How a Nanobody Meets a Putative Pre-16S rRNA Nuclease, Edit by Edit

The target is a putative pre-16S rRNA nuclease from a Candidatus Saccharibacteria bacterium; the sequence shown may be one domain of it. The binder is a nanobody, a single antibody domain that reaches its target mainly through three loops, CDR1 to CDR3. Residues are numbered sequentially along each chain shown.

Target sequence: MEAKEILGLDLGAERTGIARASNVARLAEPLMSVPTKDAISTIRKYTSEHKVEAIAIGLPRNLSGEETKQTQWVREWTDKAKQKLAIPAYWQDEATTSLLAEAKIQNSKFKIQNVDEHSLAAAILLQDFLDGAEADRMAV

Starting binder sequence: EVQLVESGGGLVQAGESLRLSCAASGSTFGILAMGWYRQPPGKQREGVAAIILGVATAYAESVKGRFAISKANAKNTVYLQMNSLRPEDTAVYYCKVIQGRRDYWGQGTQVTVSS

Modelled complex:
Amino acid sequence: MEAKEILGLDLGAERTGIARASNVARLAEPLMSVPTKDAISTIRKYTSEHKVEAIAIGLPRNLSGEETKQTQWVREWTDKAKQKLAIPAYWQDEATTSLLAEAKIQNSKFKIQNVDEHSLAAAILLQDFLDGAEADRMAV
Amino acid sequence: EVQLVESGGGLVQAGESLRLSCAASGSTFGILAMGWYRQPPGKQREGVAAIILGVATAYAESVKGRFAISKANAKNTVYLQMNSLRPEDTAVYYCKVIQGRRDYWGQGTQVTVSS
């Protein structure tokens, strides 16, 4: 059986983190970060070179689990993007993962070394997506 | 459920070193991160160092260059090497493990650095 990949996306206003996992090994890893304006073209190039079966897209919420202006922006961006992507997309709720909160704290005294912060955030949400039940996936 | 056993704390003089260890046991599959937090006297608990997804390390700026985190994968054990200790490093140090969507905390170990 040929292995397929699952991508994770951590959308930001200026930069988007991208992560990948094999659907066989199911271990998420950071892949890259790009300017958000280039995210769709980057994904399309990647999917032309790799077999990708799904994309998990992070849905950000504040630490209290409430939707924010960023949440609304992510939803609007995704509505436009899904029409240009030929693969299934699913939401992954970011508020339920404490590591994502720590990774995204810009003024934190706790700095991530040796790995791009945006791609790491994408890998964390992708791993949570992979560890979840497929029946609980929320299609975009 | 993950159970955490911390060791290595104690009383030392400024400039000396300590090595903390934290062994995770029980249901250790799916651990996303392991690391250390500390709570200085009268202050909030703060992050010190972590290993995330086995590929990324994170350090508080105040300890960068003095502390080093490492993991012995065969033992599910994380270590914190603390060099050039200062009185302001005095705190209760807590091991933290993130597994799935749950945080697990150790009981804490006291580190006291005298001048």

Every structure and every outcome here comes from a structure prediction model; nothing has been measured in an assay.

In the starting model, CDR2 does much of the work. The binder's Tyr59 and Thr57 pair backbone to backbone with the target's Lys111 and Gln113, so CDR2 runs along the edge of a target strand. Around that pairing, binder Ala58 rests on target Phe110 and Ile112, Ala56 on Val115 and Leu120, and Val55 on Pro30. Binder Ile52 and Leu53 lean on a target helix through Leu120, Ala123, Ile124 and Gln127. CDR1 adds Leu32, against Leu99 and Gln127 of the target. CDR3 adds Ile98 on Leu99, and two charged pairs: binder Lys96 with target Glu102, and binder Arg101 with target Asp128. This design is the first incumbent, the best so far, against which each edit is compared.

Step 1 is L32R/V55D. Under this edit, the predicted affinity of the binder moves sharply downward, and the incumbent stays. Leu32 had rested on target Leu99 and Gln127, and Val55 on Pro30. The model finds no placement it trusts for either replacement, so new contacts cannot be read. Both edits put a charge where a greasy side chain had been, which probably costs binding, though the pair cannot be separated.

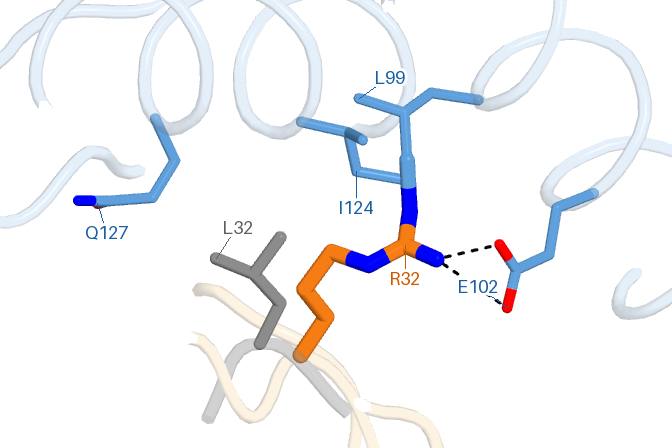
Close-up of L32R, with the old side chain gray, the new one orange, and target residues Leu99, Glu102, Ile124 and Gln127 blue. The close-ups each come from a single predicted structure, whose polar contacts are dashed; the discussion ignores those that don't recur across predictions.

Step 2 is V55Q/T57N. Predicted outcome: loss of affinity. The incumbent stays. Val55 packs on target Pro30, and its backbone bonds to Asn114; Thr57 holds Gln113 and Asn114 through its backbone alone. The variant's placement is too uncertain to show what survives. One plausible cost is the polar Gln55 replacing a greasy contact with proline, but Asn57 may share the blame.

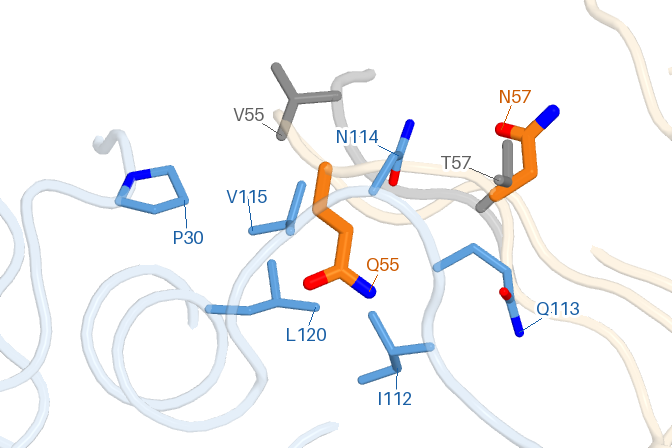
Close-up of V55Q/T57N, laid onto the earlier design's pose, near target residues Pro30, Gln113 and Asn114.

Step 3 is A58P/R101S. For this variant, the predicted binding affinity declines, and the incumbent stays. Ala58 sits on target Phe110 and Ile112, between two residues whose backbones pair with the target strand. Arg101 makes a charged pair with target Asp128, which the uncharged serine cannot do. Proline also restricts the backbone, so either edit could hurt, and the model's unsure placement does not say which does.

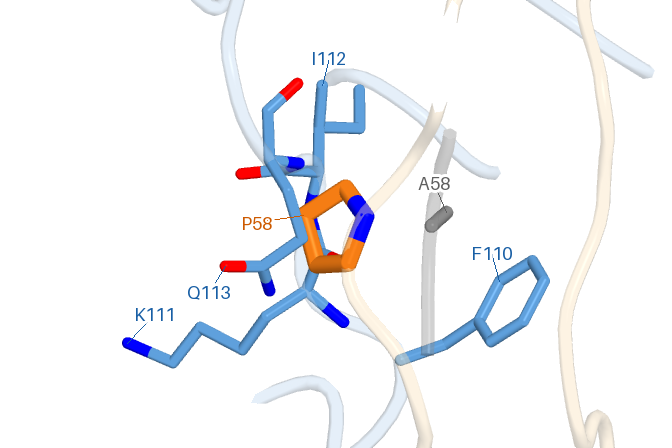
Close-up of A58P, laid onto the earlier design's pose, near target residues Phe110, Lys111 and Ile112.

Step 4 is A58F. This edit is predicted to weaken binding to the target severely, and the incumbent stays. Here the edit stands alone, so the loss belongs to position 58. Alanine had fitted against target Phe110 and Ile112; with phenylalanine, the model no longer places the binder confidently. The likely reason is size: the large ring has little room this close to the strand.

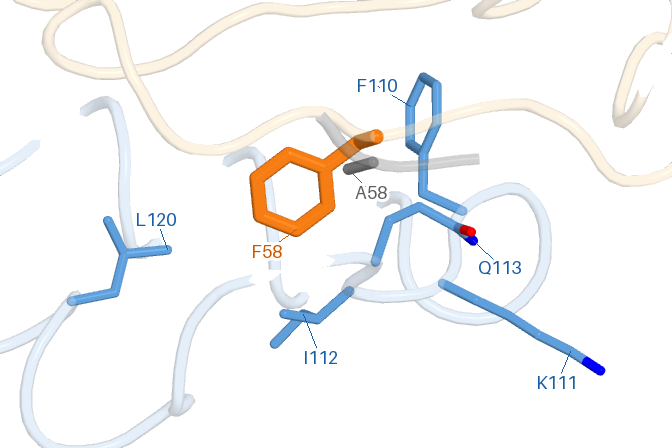
Close-up of A58F, near target residues Phe110, Lys111, Ile112 and Leu120.

Step 5 is L32M/T57I. Under this edit, the predicted affinity moves upward, and the variant becomes the new incumbent. Met32 keeps Leu99 and Gln127 of the target and adds Ile124, perhaps because its side chain is longer and more flexible. Ile57 keeps the same backbone bonds to Gln113 and Asn114 that Thr57 had. The contacts hint at Met32, but the two edits arrive together and the credit stays shared.

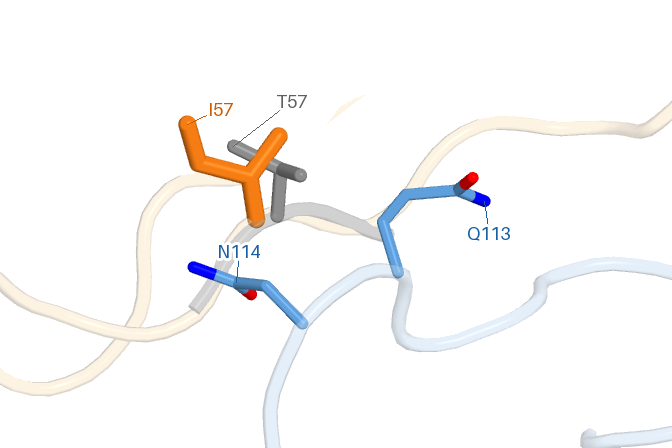
Close-up of T57I, near target residues Gln113 and Asn114.

Step 6 is R101K. Predicted outcome: essentially no change in affinity. The incumbent stays. In the incumbent's model, the Arg101 side chain bonds to the backbone of target Asp93 and Ala95, touches Thr97 and pairs with Asp128. Lys101 is left with only Thr97. The contacts alone would suggest a loss, so they do not explain this result; lysine does at least keep the positive charge in an acidic neighborhood.

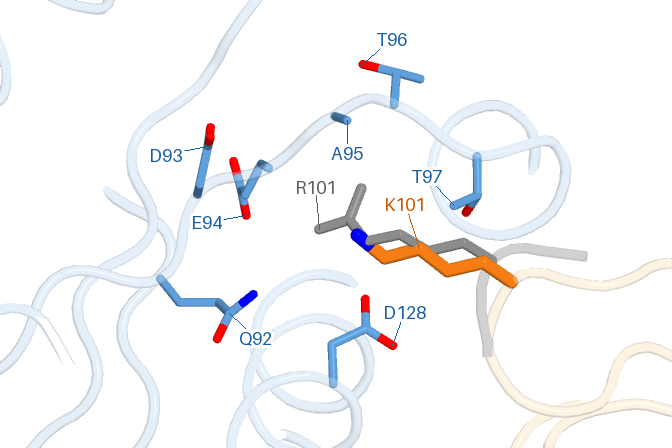
Close-up of R101K, near target residues Asp93, Ala95, Thr97 and Asp128.

Step 7 is G30R/G100R. For this variant, the predicted binding affinity improves, and it becomes the new incumbent. Neither glycine had a steady contact with the target. Arg30, in CDR1, now forms a charged pair with target Asp131, packs on Gln127 and reaches the backbone of Arg26. Arg100, in CDR3, pairs with Asp128 and also lies against Asp131. Positive charge meeting this acidic patch is the likely reason, but how much each arginine contributes is unknown.

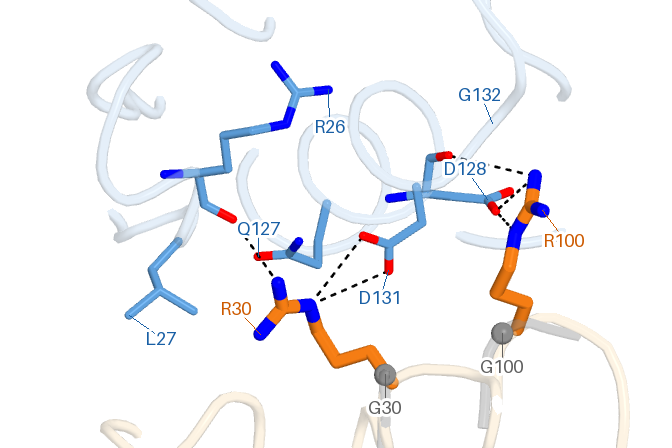
Close-up of G30R/G100R, near target residues Arg26, Gln127, Asp128 and Asp131.

Step 8 is A50M/L53Y. This edit is predicted to weaken binding to the target severely, and the incumbent stays. Ala50 has only a faint contact with target Phe110, while Leu53 nestles against Ala123, Ile124 and Gln127. Both replacements are larger, and the model cannot place them reliably. Crowding is a fair guess, without showing which residue causes it.

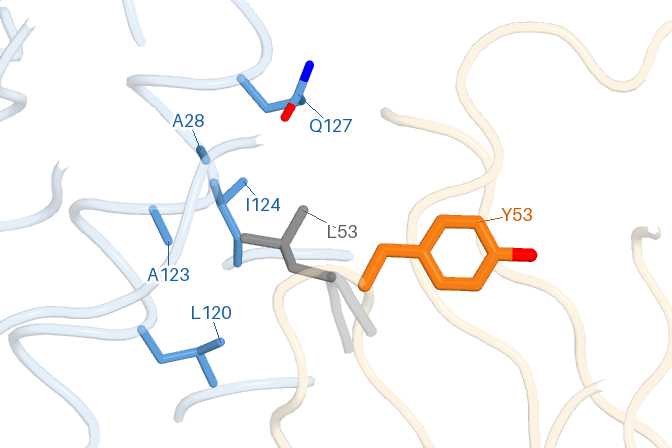
Close-up of L53Y, near target residues Leu120, Ala123, Ile124 and Gln127.

Step 9 is L53E/A56Y. Under this edit, the predicted affinity moves far downward, and the incumbent stays. Leu53 had its greasy contacts on the target helix, and Ala56 rested on Val115 and Leu120. No trustworthy placement replaces them. Glutamate brings a charge to a largely nonpolar spot, a probable cost, while the bulk of Tyr56 may add to it.

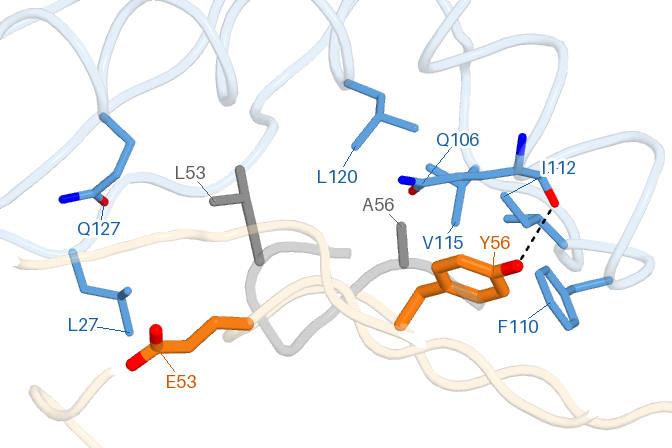
Close-up of L53E/A56Y, near target residues Val115, Leu120 and Gln127.

Step 10 is L53S/Y59F. Predicted outcome: a large loss of affinity. The incumbent stays. Serine is too short and too polar to replace what Leu53 offers Ala123 and Ile124 of the target, which is the likelier problem. Tyr59 pairs with Lys111 through its backbone and packs on Gln113; phenylalanine removes only its hydroxyl. Still, the placement is uncertain and the edits are not separated.

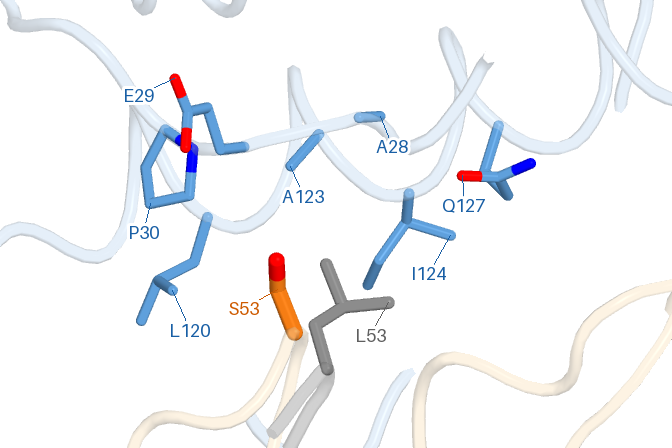
Close-up of L53S, near target residues Leu120, Ala123, Ile124 and Gln127.

Step 11 is V55I. For this variant, the predicted binding affinity holds roughly steady, and the incumbent stays. Ile55 packs on target Pro30 and keeps the backbone bond to Asn114, exactly as Val55 does. The two side chains are both greasy and branched, and the extra carbon appears to find nothing new to touch.

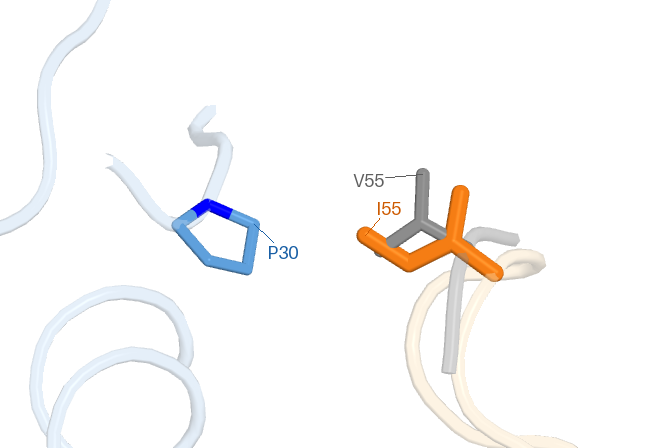
Close-up of V55I, near target residue Pro30.

Step 12 is A58T/I98T. This edit is predicted to weaken binding to the target severely, and the incumbent stays. Thr98 still touches target Leu99. Thr58, however, loses Phe110 and only grazes Ala103 and Ile112, while nearby Tyr59 loses its backbone pairing with Lys111 and Ile57 its backbone bond to Asn114. The larger, more polar Thr58 may disturb the strand edge, although Thr98 cannot be cleared.

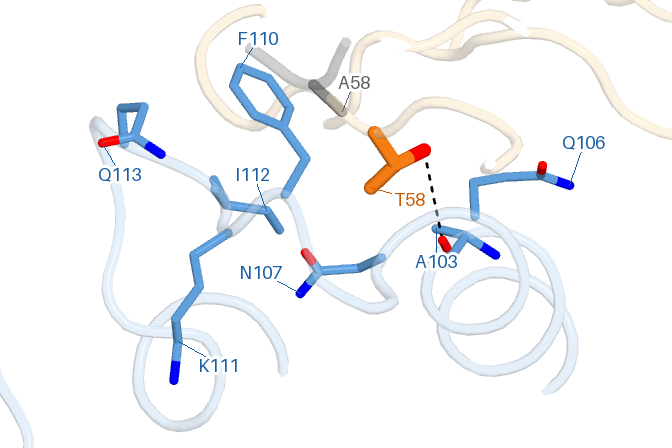
Close-up of A58T, near target residues Ala103, Phe110, Lys111 and Ile112.

Step 13 is M32L/A56Y. Under this edit, the predicted affinity moves downward, and the incumbent stays. Leu32 retains only a faint touch on target Ile124, where Met32 had also packed on Gln127. Tyr56 keeps Val115 and Leu120 and gains Pro30, but Val55 loses its own contacts with Pro30 and Asn114. The bulky tyrosine probably displaces its neighbor, with the shorter reach of Leu32 as a possible second cost.

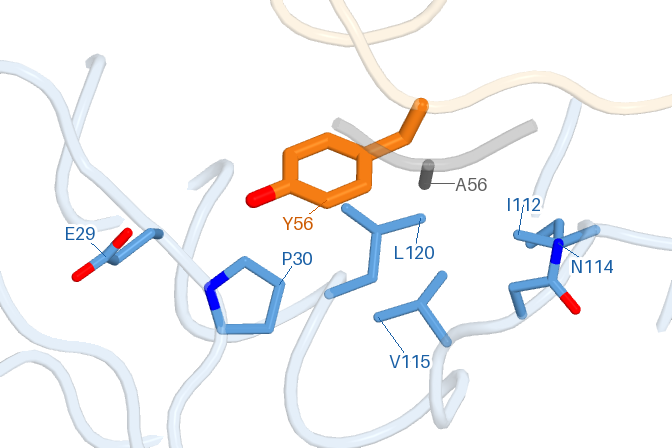
Close-up of A56Y, near target residues Pro30, Asn114, Val115 and Leu120.

Step 14 is M32Y. Predicted outcome: gain of affinity. The variant becomes the new incumbent, and as a single edit it earns the credit itself. Met32 had packed on Ile124 and Gln127 of the target. Tyr32 packs on Leu99, Gln127 and Asp128, and its side chain also bonds to Asp131 and to the backbone of Gln127 and Asp128. The likely advantage is a ring that packs while its hydroxyl satisfies polar neighbors.

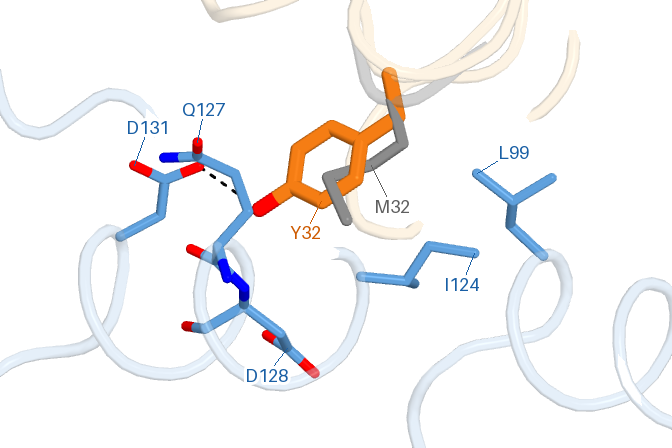
Close-up of M32Y, near target residues Leu99, Gln127, Asp128 and Asp131.

Step 15 is V55I, now on the new incumbent. For this variant, the predicted binding affinity again holds roughly steady, and the incumbent stays. Ile55 keeps Pro30 and the backbone bond to Asn114, and adds a touch on target Glu29. Elsewhere, Arg101 loses a bond to the backbone of Thr96. As before, one greasy branched side chain seems to serve as well as the other.

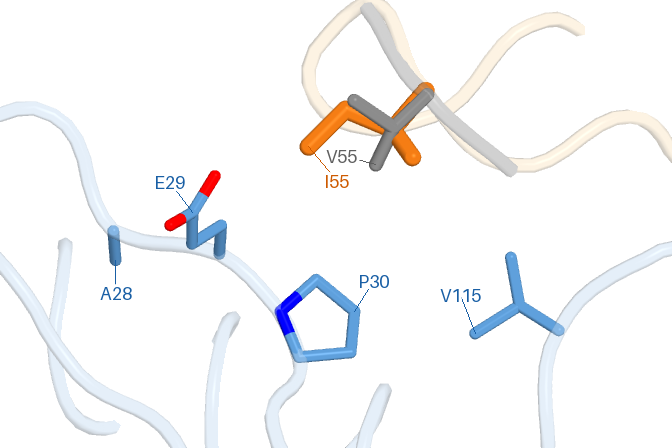
Close-up of V55I, near target residues Glu29 and Pro30.

Step 16 is G54N/R102N. This edit is predicted to leave binding to the target about unchanged, and the incumbent stays. Neither position has a steady contact with the target before or after, which probably explains the flat result. Small contacts fade elsewhere, Tyr32 with Asp128 and Ile52 with Ile124, without a visible penalty.

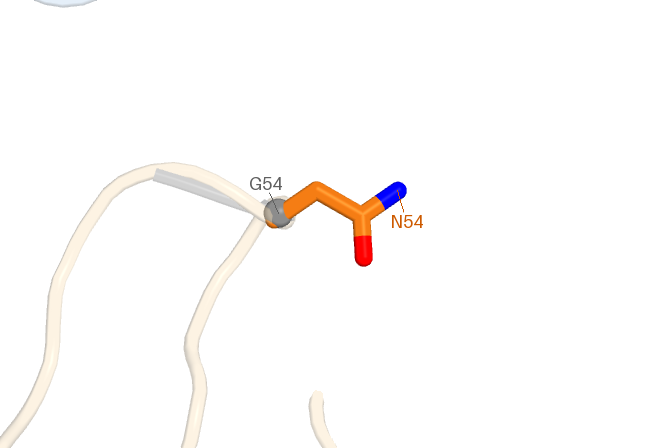
Close-up of G54N, with no target residue close enough to be drawn.

Step 17 is I57L/Y59R. Under this edit, the predicted affinity moves downward, and the incumbent stays. The backbone pairing with Lys111 and Gln113 survives, and both new side chains even gain contact with Gln113. But binder Lys64 loses its hold on that same glutamine. Arg59 and Lys64, both positive, may compete for it; whether Leu57 also hurts is unresolved.

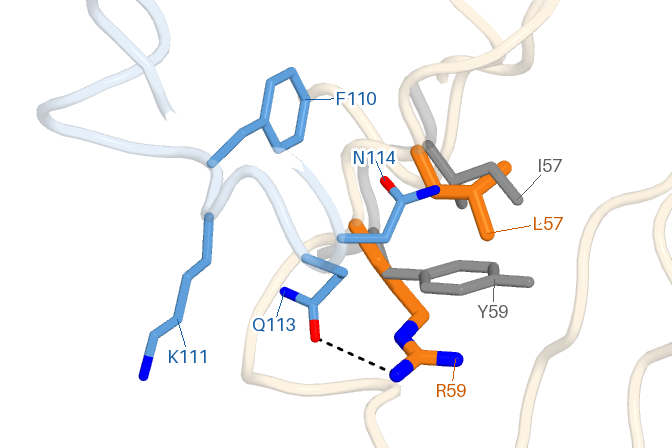
Close-up of I57L/Y59R, near target residues Lys111, Gln113 and Asn114.

Step 18 is A58P/R101Y. Predicted outcome: a large loss of affinity. The incumbent stays. The whole binder shifts on the target. Pro58 leaves Phe110 and Ile112 for a faint touch on Gln106, and Tyr101 loses the charged pair with Asp128. Ala33 also comes away from Leu99, and Val55 from Asn114. A stiff proline beside the paired strand is a reasonable suspect, along with the lost charge at 101.

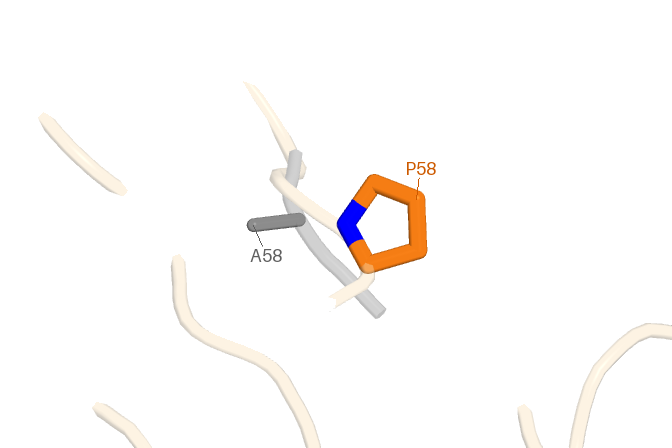
Close-up of A58P, with the old binder laid onto the new pose and no target residue close enough to be drawn.

The best design overall is therefore the one from step 14, which carries G30R, L32Y, T57I and G100R relative to the start. Its predicted affinity is far better than the starting design's, and the model is confident of its interface.

Final binder sequence: EVQLVESGGGLVQAGESLRLSCAASGSTFRIYAMGWYRQPPGKQREGVAAIILGVAIAYAESVKGRFAISKANAKNTVYLQMNSLRPEDTAVYYCKVIQRRRDYWGQGTQVTVSS

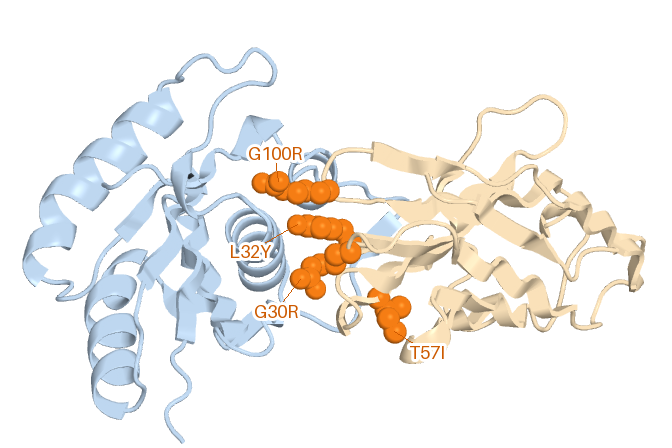
The whole final complex, target pale blue and binder pale orange, with the side chains that differ from the start as orange spheres.

What does this target want from a binder? The predictions favor a CDR2 that lies along the target strand, with the backbones of residues 57 and 59 paired to Gln113 and Lys111. Position 58 there should stay small: phenylalanine alone is costly, and proline and threonine appear only in losing pairs. Position 53 favors leucine against the target helix; tyrosine, glutamate and serine all accompany large losses, though never alone. Position 55 accepts valine or isoleucine equally, while polar or charged choices appear only in losing pairs. Alanine suits position 56, where tyrosine twice accompanies a loss. Isoleucine at 57 arrives with a gain it shares, so its own value is uncertain.

The other half of the site is acidic, around Asp128 and Asp131. Tyrosine at 32 is the clearest single gain, joining ring packing to hydrogen bonds. Arginines at 30 and 100 are favored as a pair, and a positive residue at 101 looks sensible, since lysine matches arginine while serine and tyrosine occur only in losing pairs. The predictions advise against bulk beside the strand and against charge or polarity where leucine 53 meets the helix. They expect little from asparagine at 54 and 102, which lie away from the target.